# A minibinder on the helical face of a PIN domain protein

The surface this binder covers is mostly helical, with leucines, a valine and aromatic side chains among charged and polar ones, and loops along one edge. It belongs to a PIN domain-containing protein from Sporolactobacillus terrae. All structures and binding effects described here come from computation, and none from experiment.

Target sequence: MKYKIIVDTNVFIHYFFDGDEASSYLIDHIDDFGRFLFSHNTIGELLYILKKISHEYQFTNEDIEDILHSAVDMFLYGKSVSTKLITVDELPVIRDPDDQMFVELAYAGNADYISSDDKRSGLFDLENAPFSCYTPKEFIKDKQ

Starting binder, 77 residues: NLFWILLEAYRPFEDGAEPEVRAAFSEAERAVENDDLDGMERAAERLEALKDTADPEYIPAVKVLLEELQEMIERRR

Here is the predicted structure of the unmutated complex.
Amino acid sequence: MKYKIIVDTNVFIHYFFDGDEASSYLIDHIDDFGRFLFSHNTIGELLYILKKISHEYQFTNEDIEDILHSAVDMFLYGKSVSTKLITVDELPVIRDPDDQMFVELAYAGNADYISSDDKRSGLFDLENAPFSCYTPKEFIKDKQ
Amino acid sequence: NLFWILLEAYRPFEDGAEPEVRAAFSEAERAVENDDLDGMERAAERLEALKDTADPEYIPAVKVLLEELQEMIERRR
Repeated sequence: MKYKIIVDTNVFIHYFFDGDEASSYLIDHIDDFGRFLFSHNTIGELLYILKKISHEYQFTNEDIEDILHSAVDMFLYGKSVSTKLITVDELPVIRDPDDQMFVELAYAGNADYISSDDKRSGLFDLENAPFSCYTPKEFIKDKQ
Repeated sequence: NLFWILLEAYRPFEDGAEPEVRAAFSEAERAVENDDLDGMERAAERLEALKDTADPEYIPAVKVLLEELQEMIERRR
């Protein structure tokens, strides 16, 4: 059985704009580990941020379309779930409210892993969670 | 085309969307499909209002689709 893996927005940013080796290995070889898991909230944030950063870097419309098309392809080939019915009082609350949507998704989708580079969000500090949180480098070290 | 790429990402969630979100997305789709500038402007006004009133789970979709529609309007599309 393949793992259900949430990839934090910052990891996608490092993939698309920074050429980060660990992020690229994980994303390019996602099928070796499992499948992406998204909610409409997380894919929406991803598309918004990718478009915003692309404009800030003054990318051409063609380059922006390539980036957004790639993200949508990953979303469509992965698994998506609604977080609308998740019971709020059963969810741990992390320090960074902008990343709470990943906690919601992890519980709604029964995620196995969250991959993130943001150690300050509180995701790595969760106790007794049914999923594990790793940076891309930590996540792929068994395969290198 | 960015608009269609963005709209395609939200079709799997369409059944769960509130009626006003569905209506705004549908109106935007029709306006873009028909190259209807007045329709695009009306759809943009509906999306702008939804940024403040839509269920939180749909706000990112509303924002990204609105921005793309506004760019199309500026290019006269």

At the start, binder helix 1 lies against target residues including L68, V72 and F75, while helix 4 runs from target H40 past Y48 to K51. Each trial makes one or more swaps in the best design so far and is compared with it.

## The two contact helices

What does I5F+V64L do to the starting design? Predicted affinity is about the same, and the swaps are not kept. Binder F5 retains the contact with target H69 but gives up L68. The longer L64 adds target L47 to its contact with Y48, while binder L6 loses L47. These gains and losses may roughly cancel.

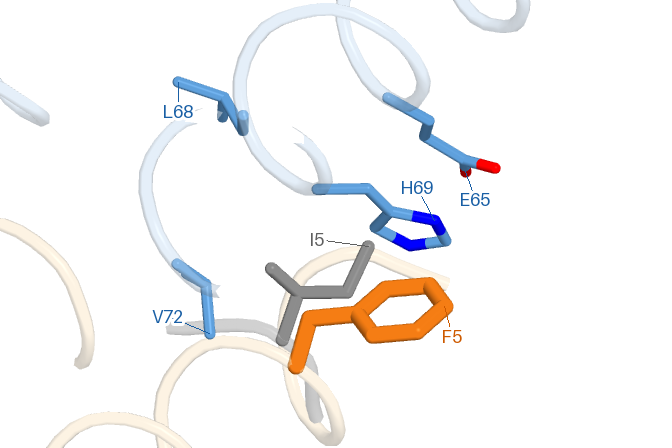
I5F beside target E65, L68, H69 and V72, with the old side chain gray, the new one orange and target residues blue. Throughout, dashed lines are the polar contacts of just the one model drawn; a bond that most other predictions lack is treated as absent in the text.

How does F13M+E57F+Y58K+K63L fare? Predicted affinity is lower, and the variant cannot be placed reliably on the target. Binder F13, E57 and Y58 all meet target H40 in the starting design, E57 through hydrogen bonds, and K63 rests against target Y48. Changing so much around one histidine may be the problem, though no single swap can be blamed.

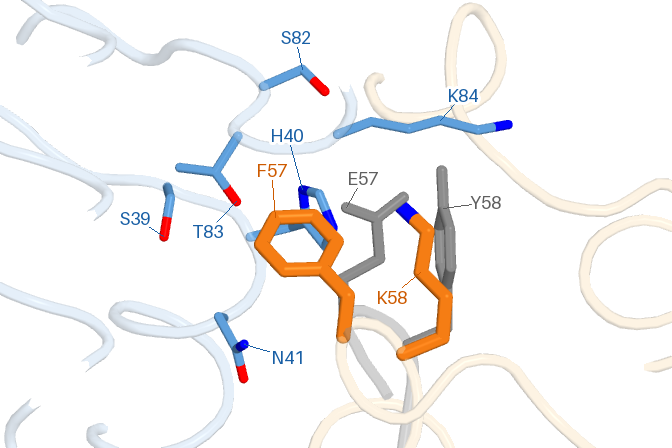
E57F and Y58K near target H40, N41 and S82 to K84, with the variant laid onto the earlier design's pose.

What follows from E8D+P12V+E68Y+E71D? Again predicted affinity is lower, with no dependable binding pose. Before the swaps, binder E8 and P12 touch target L76 and F75, and both E68 and E71 form salt bridges with target K51. Tyrosine cannot supply that charge and aspartate has less reach, but their effects are not separated here.

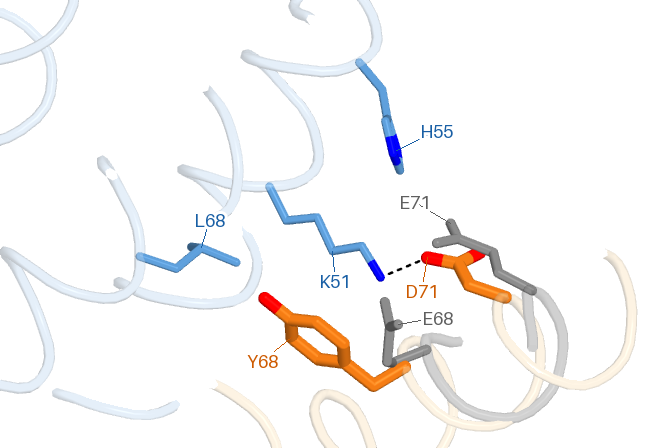
E71D and E68Y near target K51, H55 and L68.

What happens with L2Q+W4M+Y10F+E67D? Predicted affinity is much higher, and this becomes the best design so far. Binder Q2 keeps the contacts with target I64 and E65 and adds L68. Position 4 has no lasting contact as either residue.

Without its hydroxyl, binder F10 gives up a hydrogen bond to the backbone of target G44 and settles against L47, a suitably nonpolar partner. Where binder E67 only grazes the target, D67 lies against Y48 and forms salt bridges with K51 and K52. Better nonpolar packing and charge pairing could both contribute, but the credit belongs to the set.

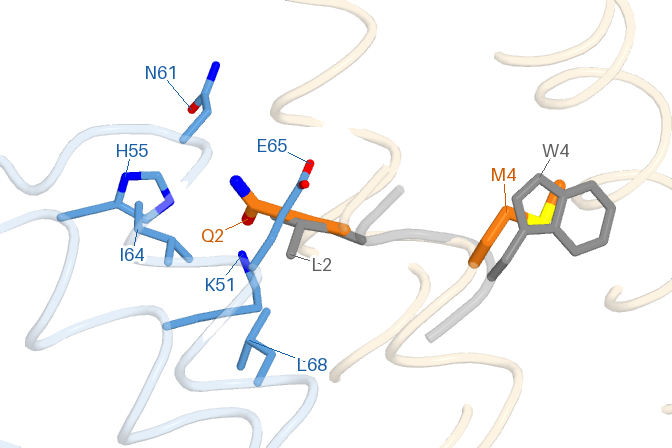
L2Q and W4M, with target K51, H55, N61, I64, E65 and L68.

## The central patch and the edge near target H40

How does the new design respond to V64E? Its predicted affinity is lower. Binder V64 sits against target L47 and Y48; the glutamate keeps Y48 but trades L47 for G44, and binder L6 and F10 lose contacts nearby. A carboxylate probably pays a price for shedding water in this largely nonpolar spot.

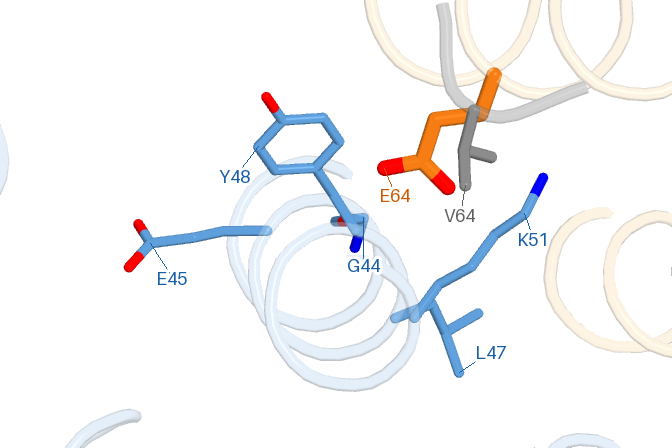
V64E among target G44, E45, L47, Y48 and K51.

What does reversing a charge with E57R do? Predicted affinity is lower than for the best design so far. The binder backbone still hydrogen-bonds to target H40, but the arginine exchanges a hydrogen bond with target S82 for one with the backbone of T83 and lies against K84. Binder D55 loses its salt bridge to K84, which suggests that a positive charge beside this lysine disturbs the pairing.

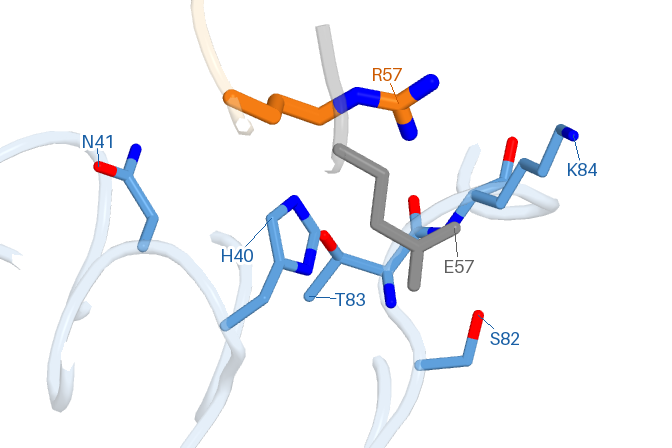
E57R near target H40, N41, S82, T83 and K84.

What comes of L6I+A9F? Predicted affinity is far lower, and the binder's placement is uncertain. In the best design so far, L6 touches target L47, K51 and L68, and the small A9 fits against V72 and F75. A phenyl ring may crowd that space, or isoleucine's earlier branch may spoil the leucine's fit.

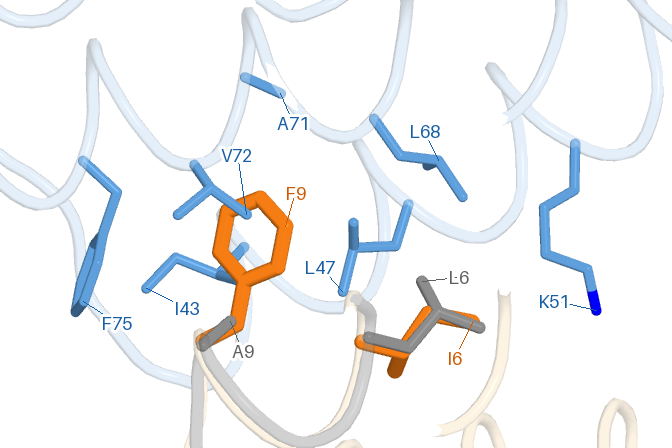
A9F and L6I facing target I43, L47, K51, L68, V72 and F75.

How does shortening two side chains with V64A+E68D turn out? The result is a much lower predicted affinity and no trustworthy pose. Alanine offers less surface than binder V64 for covering target L47 and Y48. Aspartate keeps the charge of binder E68 but may fall short of target K51. Either change could be responsible.

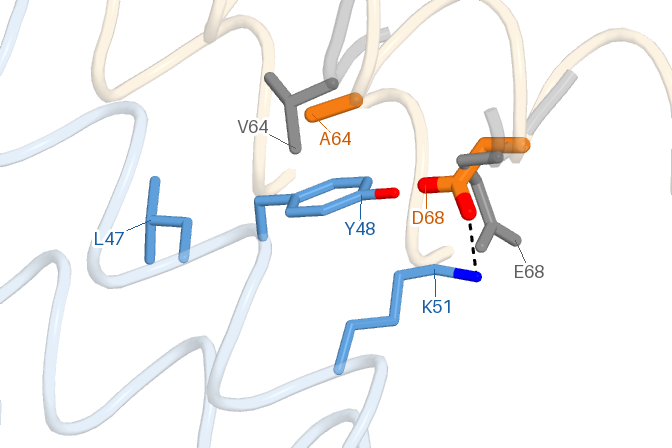
V64A and E68D beside target L47, Y48 and K51.

What is the effect of D55A+E57V+Y58H+P60A? Predicted affinity is lower. Binder A55 cannot form the salt bridge to target K84, and V57 loses the hydrogen bond to S82 while keeping its backbone bond to H40. Binder H58 still meets target H40 and adds a backbone hydrogen bond, but A60 only brushes N41 and G44, where proline sits snugly. The losses seem to outweigh the new bond.

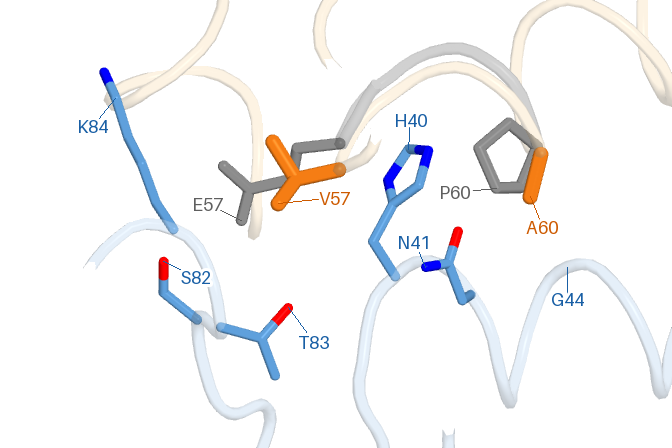
E57V and P60A near target H40, N41, G44 and S82 to K84.

## Helix 1 and the loop after it

What does I5L+F13L bring? This pair also has lower predicted affinity. Binder L5 keeps target L68 and H69 and trades E65 for V72. Binder L13 retains only target H40, whereas phenylalanine also reaches F75 and S80. The smaller side chain may cover this area less well, but binder Q2 and L6 lose contacts too, so the cause is unsettled.

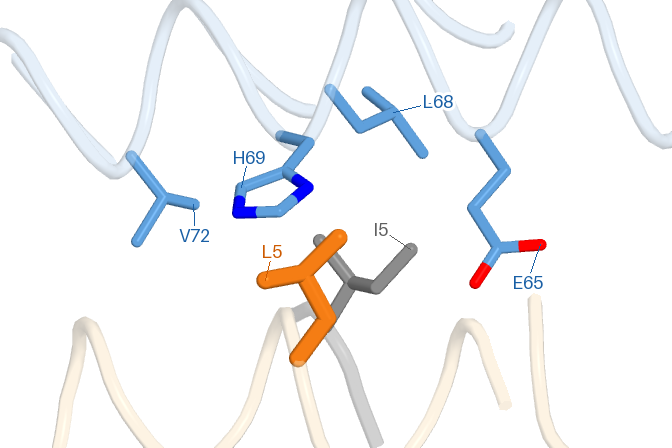
I5L beside target E65, L68, H69 and V72.

And I5D on its own? Predicted affinity is far lower, with no convincing bound arrangement. Binder I5 lies against target E65, L68 and H69. Aspartate would remove its nonpolar surface and put a negative charge next to a glutamate, both plausible costs.

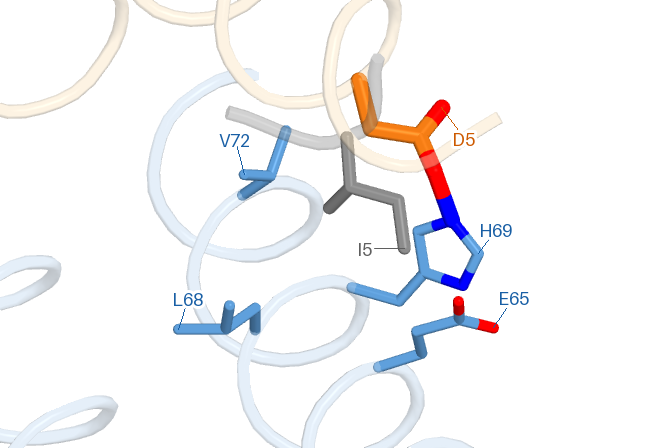
I5D with target E65, L68, H69 and V72.

Does A17T, in the loop after helix 1, matter? Predicted affinity is higher, and the swap is carried forward. Neither residue holds a contact with the target. Elsewhere, binder V64 shifts from target L47 to G44, and binder F13 loses target F75 and S80. These changes do not explain the gain.

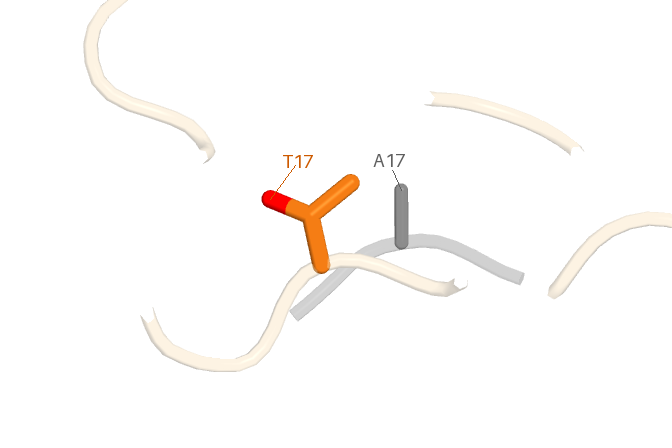
A17T, with no target residue near enough to be drawn.

## The rim and the helix faces

What does Q70R do on helix 4? Predicted affinity is essentially unchanged, so the best design so far stays. Neither glutamine nor arginine engages the target, which fits a position outside the interface.

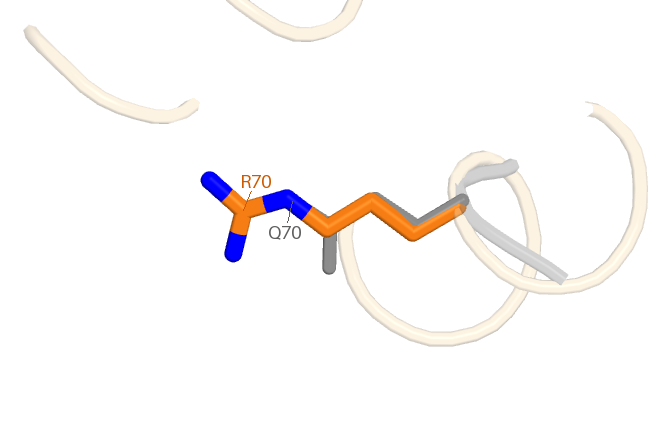
Q70R, shown without target residues because none lies close enough.

What about N1R at the binder's amino terminus? Here predicted affinity is much lower. Old and new side chains both only skim target E65, and the arginine makes no salt bridge with it. Binder F10 gains target G44 as binder V64 loses it, a small shift that leaves the large drop unexplained.

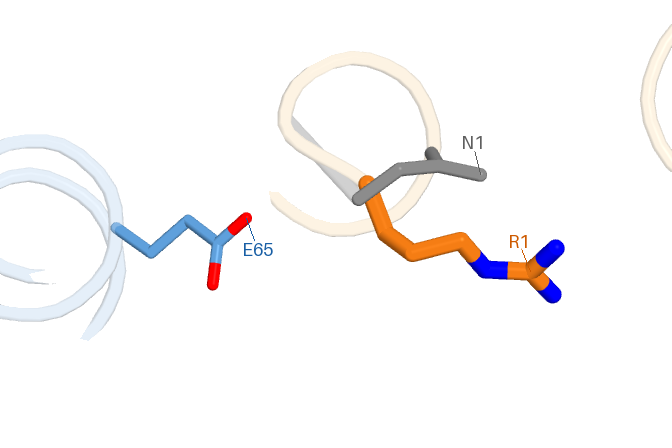
N1R near target E65.

Where does Q2E+E8M+V64F+E71T lead? It leads to far lower predicted affinity and an unresolved pose. Binder Q2 lies against target I64 and L68, so glutamate would bring a charge to nonpolar neighbors. The other swaps alter binder E8 at target V72, put a bulky ring where binder V64 meets target G44, and remove the acid that pairs binder E71 with target K51. Their shares cannot be told apart.

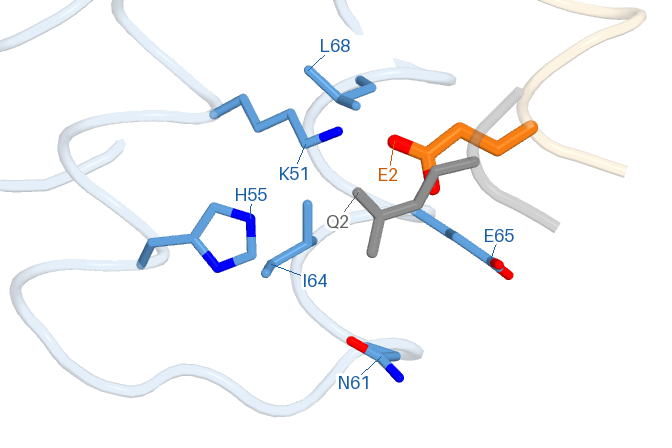
Q2E near target N61, I64, E65 and L68.

How does G16H+E71D compare? Predicted affinity is much higher, making this the best design so far. Binder H16 reaches target S82, where glycine has no side chain to offer. Binder D71 gives up the salt bridge and only grazes target K51 and H55, while binder Q2, F10 and P12 gain target E65, G44 and L76, respectively.

The histidine may help by extending the interface, although it is not tested alone. E71D also belongs to an earlier set with lower predicted affinity, a reminder that a group's outcome says little about any one member.

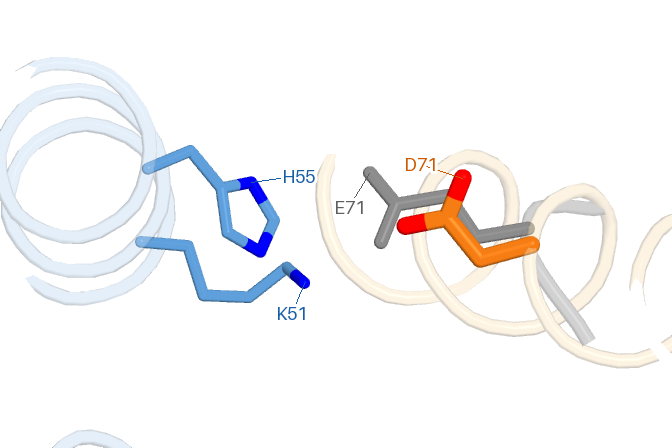
E71D beside target K51 and H55.

What results from I5V+A9Y+F10S+F25Q? Predicted affinity is far lower, and the swaps are dropped. Binder V5 keeps the same partners, and position 25 goes from a glancing contact to none. Binder S10 loses phenylalanine's hold on target H40, I43, G44 and L47. Binder Y9 reaches much of that patch but leaves target V72, so a ring supplied from the neighboring position may be a poor substitute.

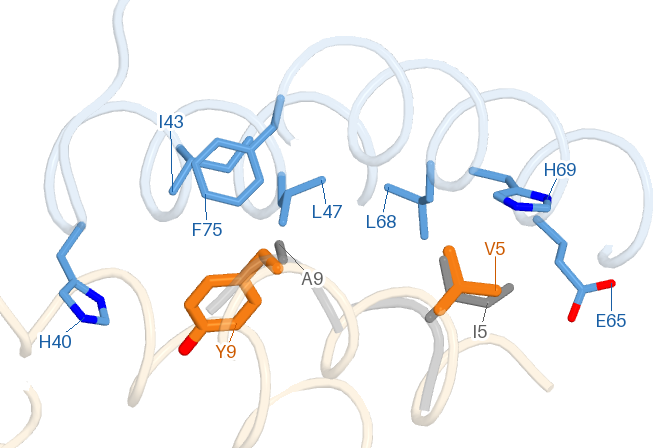
A9Y and I5V with target H40, I43, L47, E65, L68, H69 and F75.

## The whole interface

The best design overall carries L2Q+W4M+Y10F+G16H+A17T+E67D+E71D. Its predicted affinity is much higher than that of the start, and its interface is modelled with confidence.

Final binder: NQFMILLEAFRPFEDHTEPEVRAAFSEAERAVENDDLDGMERAAERLEALKDTADPEYIPAVKVLLDELQDMIERRR

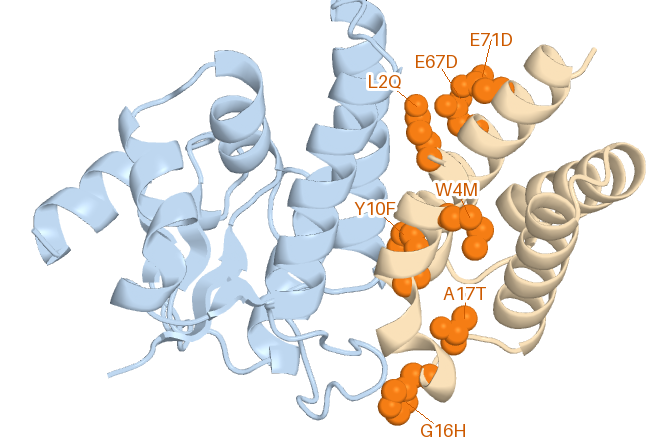
The final complex, with the target pale blue, the binder pale orange and side chains that differ from the start as orange spheres.

## What this target wants from a binder

The predictions favor a largely nonpolar face on helix 1: binder I5 and L6 around target L68, a small A9 against V72 and F75, and the rings of F10 and F13 around H40 and I43. Neutral Q2 and H16 extend this face at either end. On helix 4, they favor P60 against target N41 and G44, and a medium-sized nonpolar residue at position 64 over L47 and Y48.

Acids suit the target's lysines, with binder D67 and E68 pairing with K51, and binder D55 with K84. Binder E57 and Y58 sit against target H40. The salt bridge from binder position 71 appears dispensable, and threonine is favored at 17 for reasons the contacts do not reveal.

Single swaps argue against an acid at binder position 5 or 64 and against arginine at 1 or 57. Large rings at 9 or 64, serine at 10 and shorter side chains at 64 and 68 also accompany lower predicted affinity, but only in combinations, so those warnings are less certain.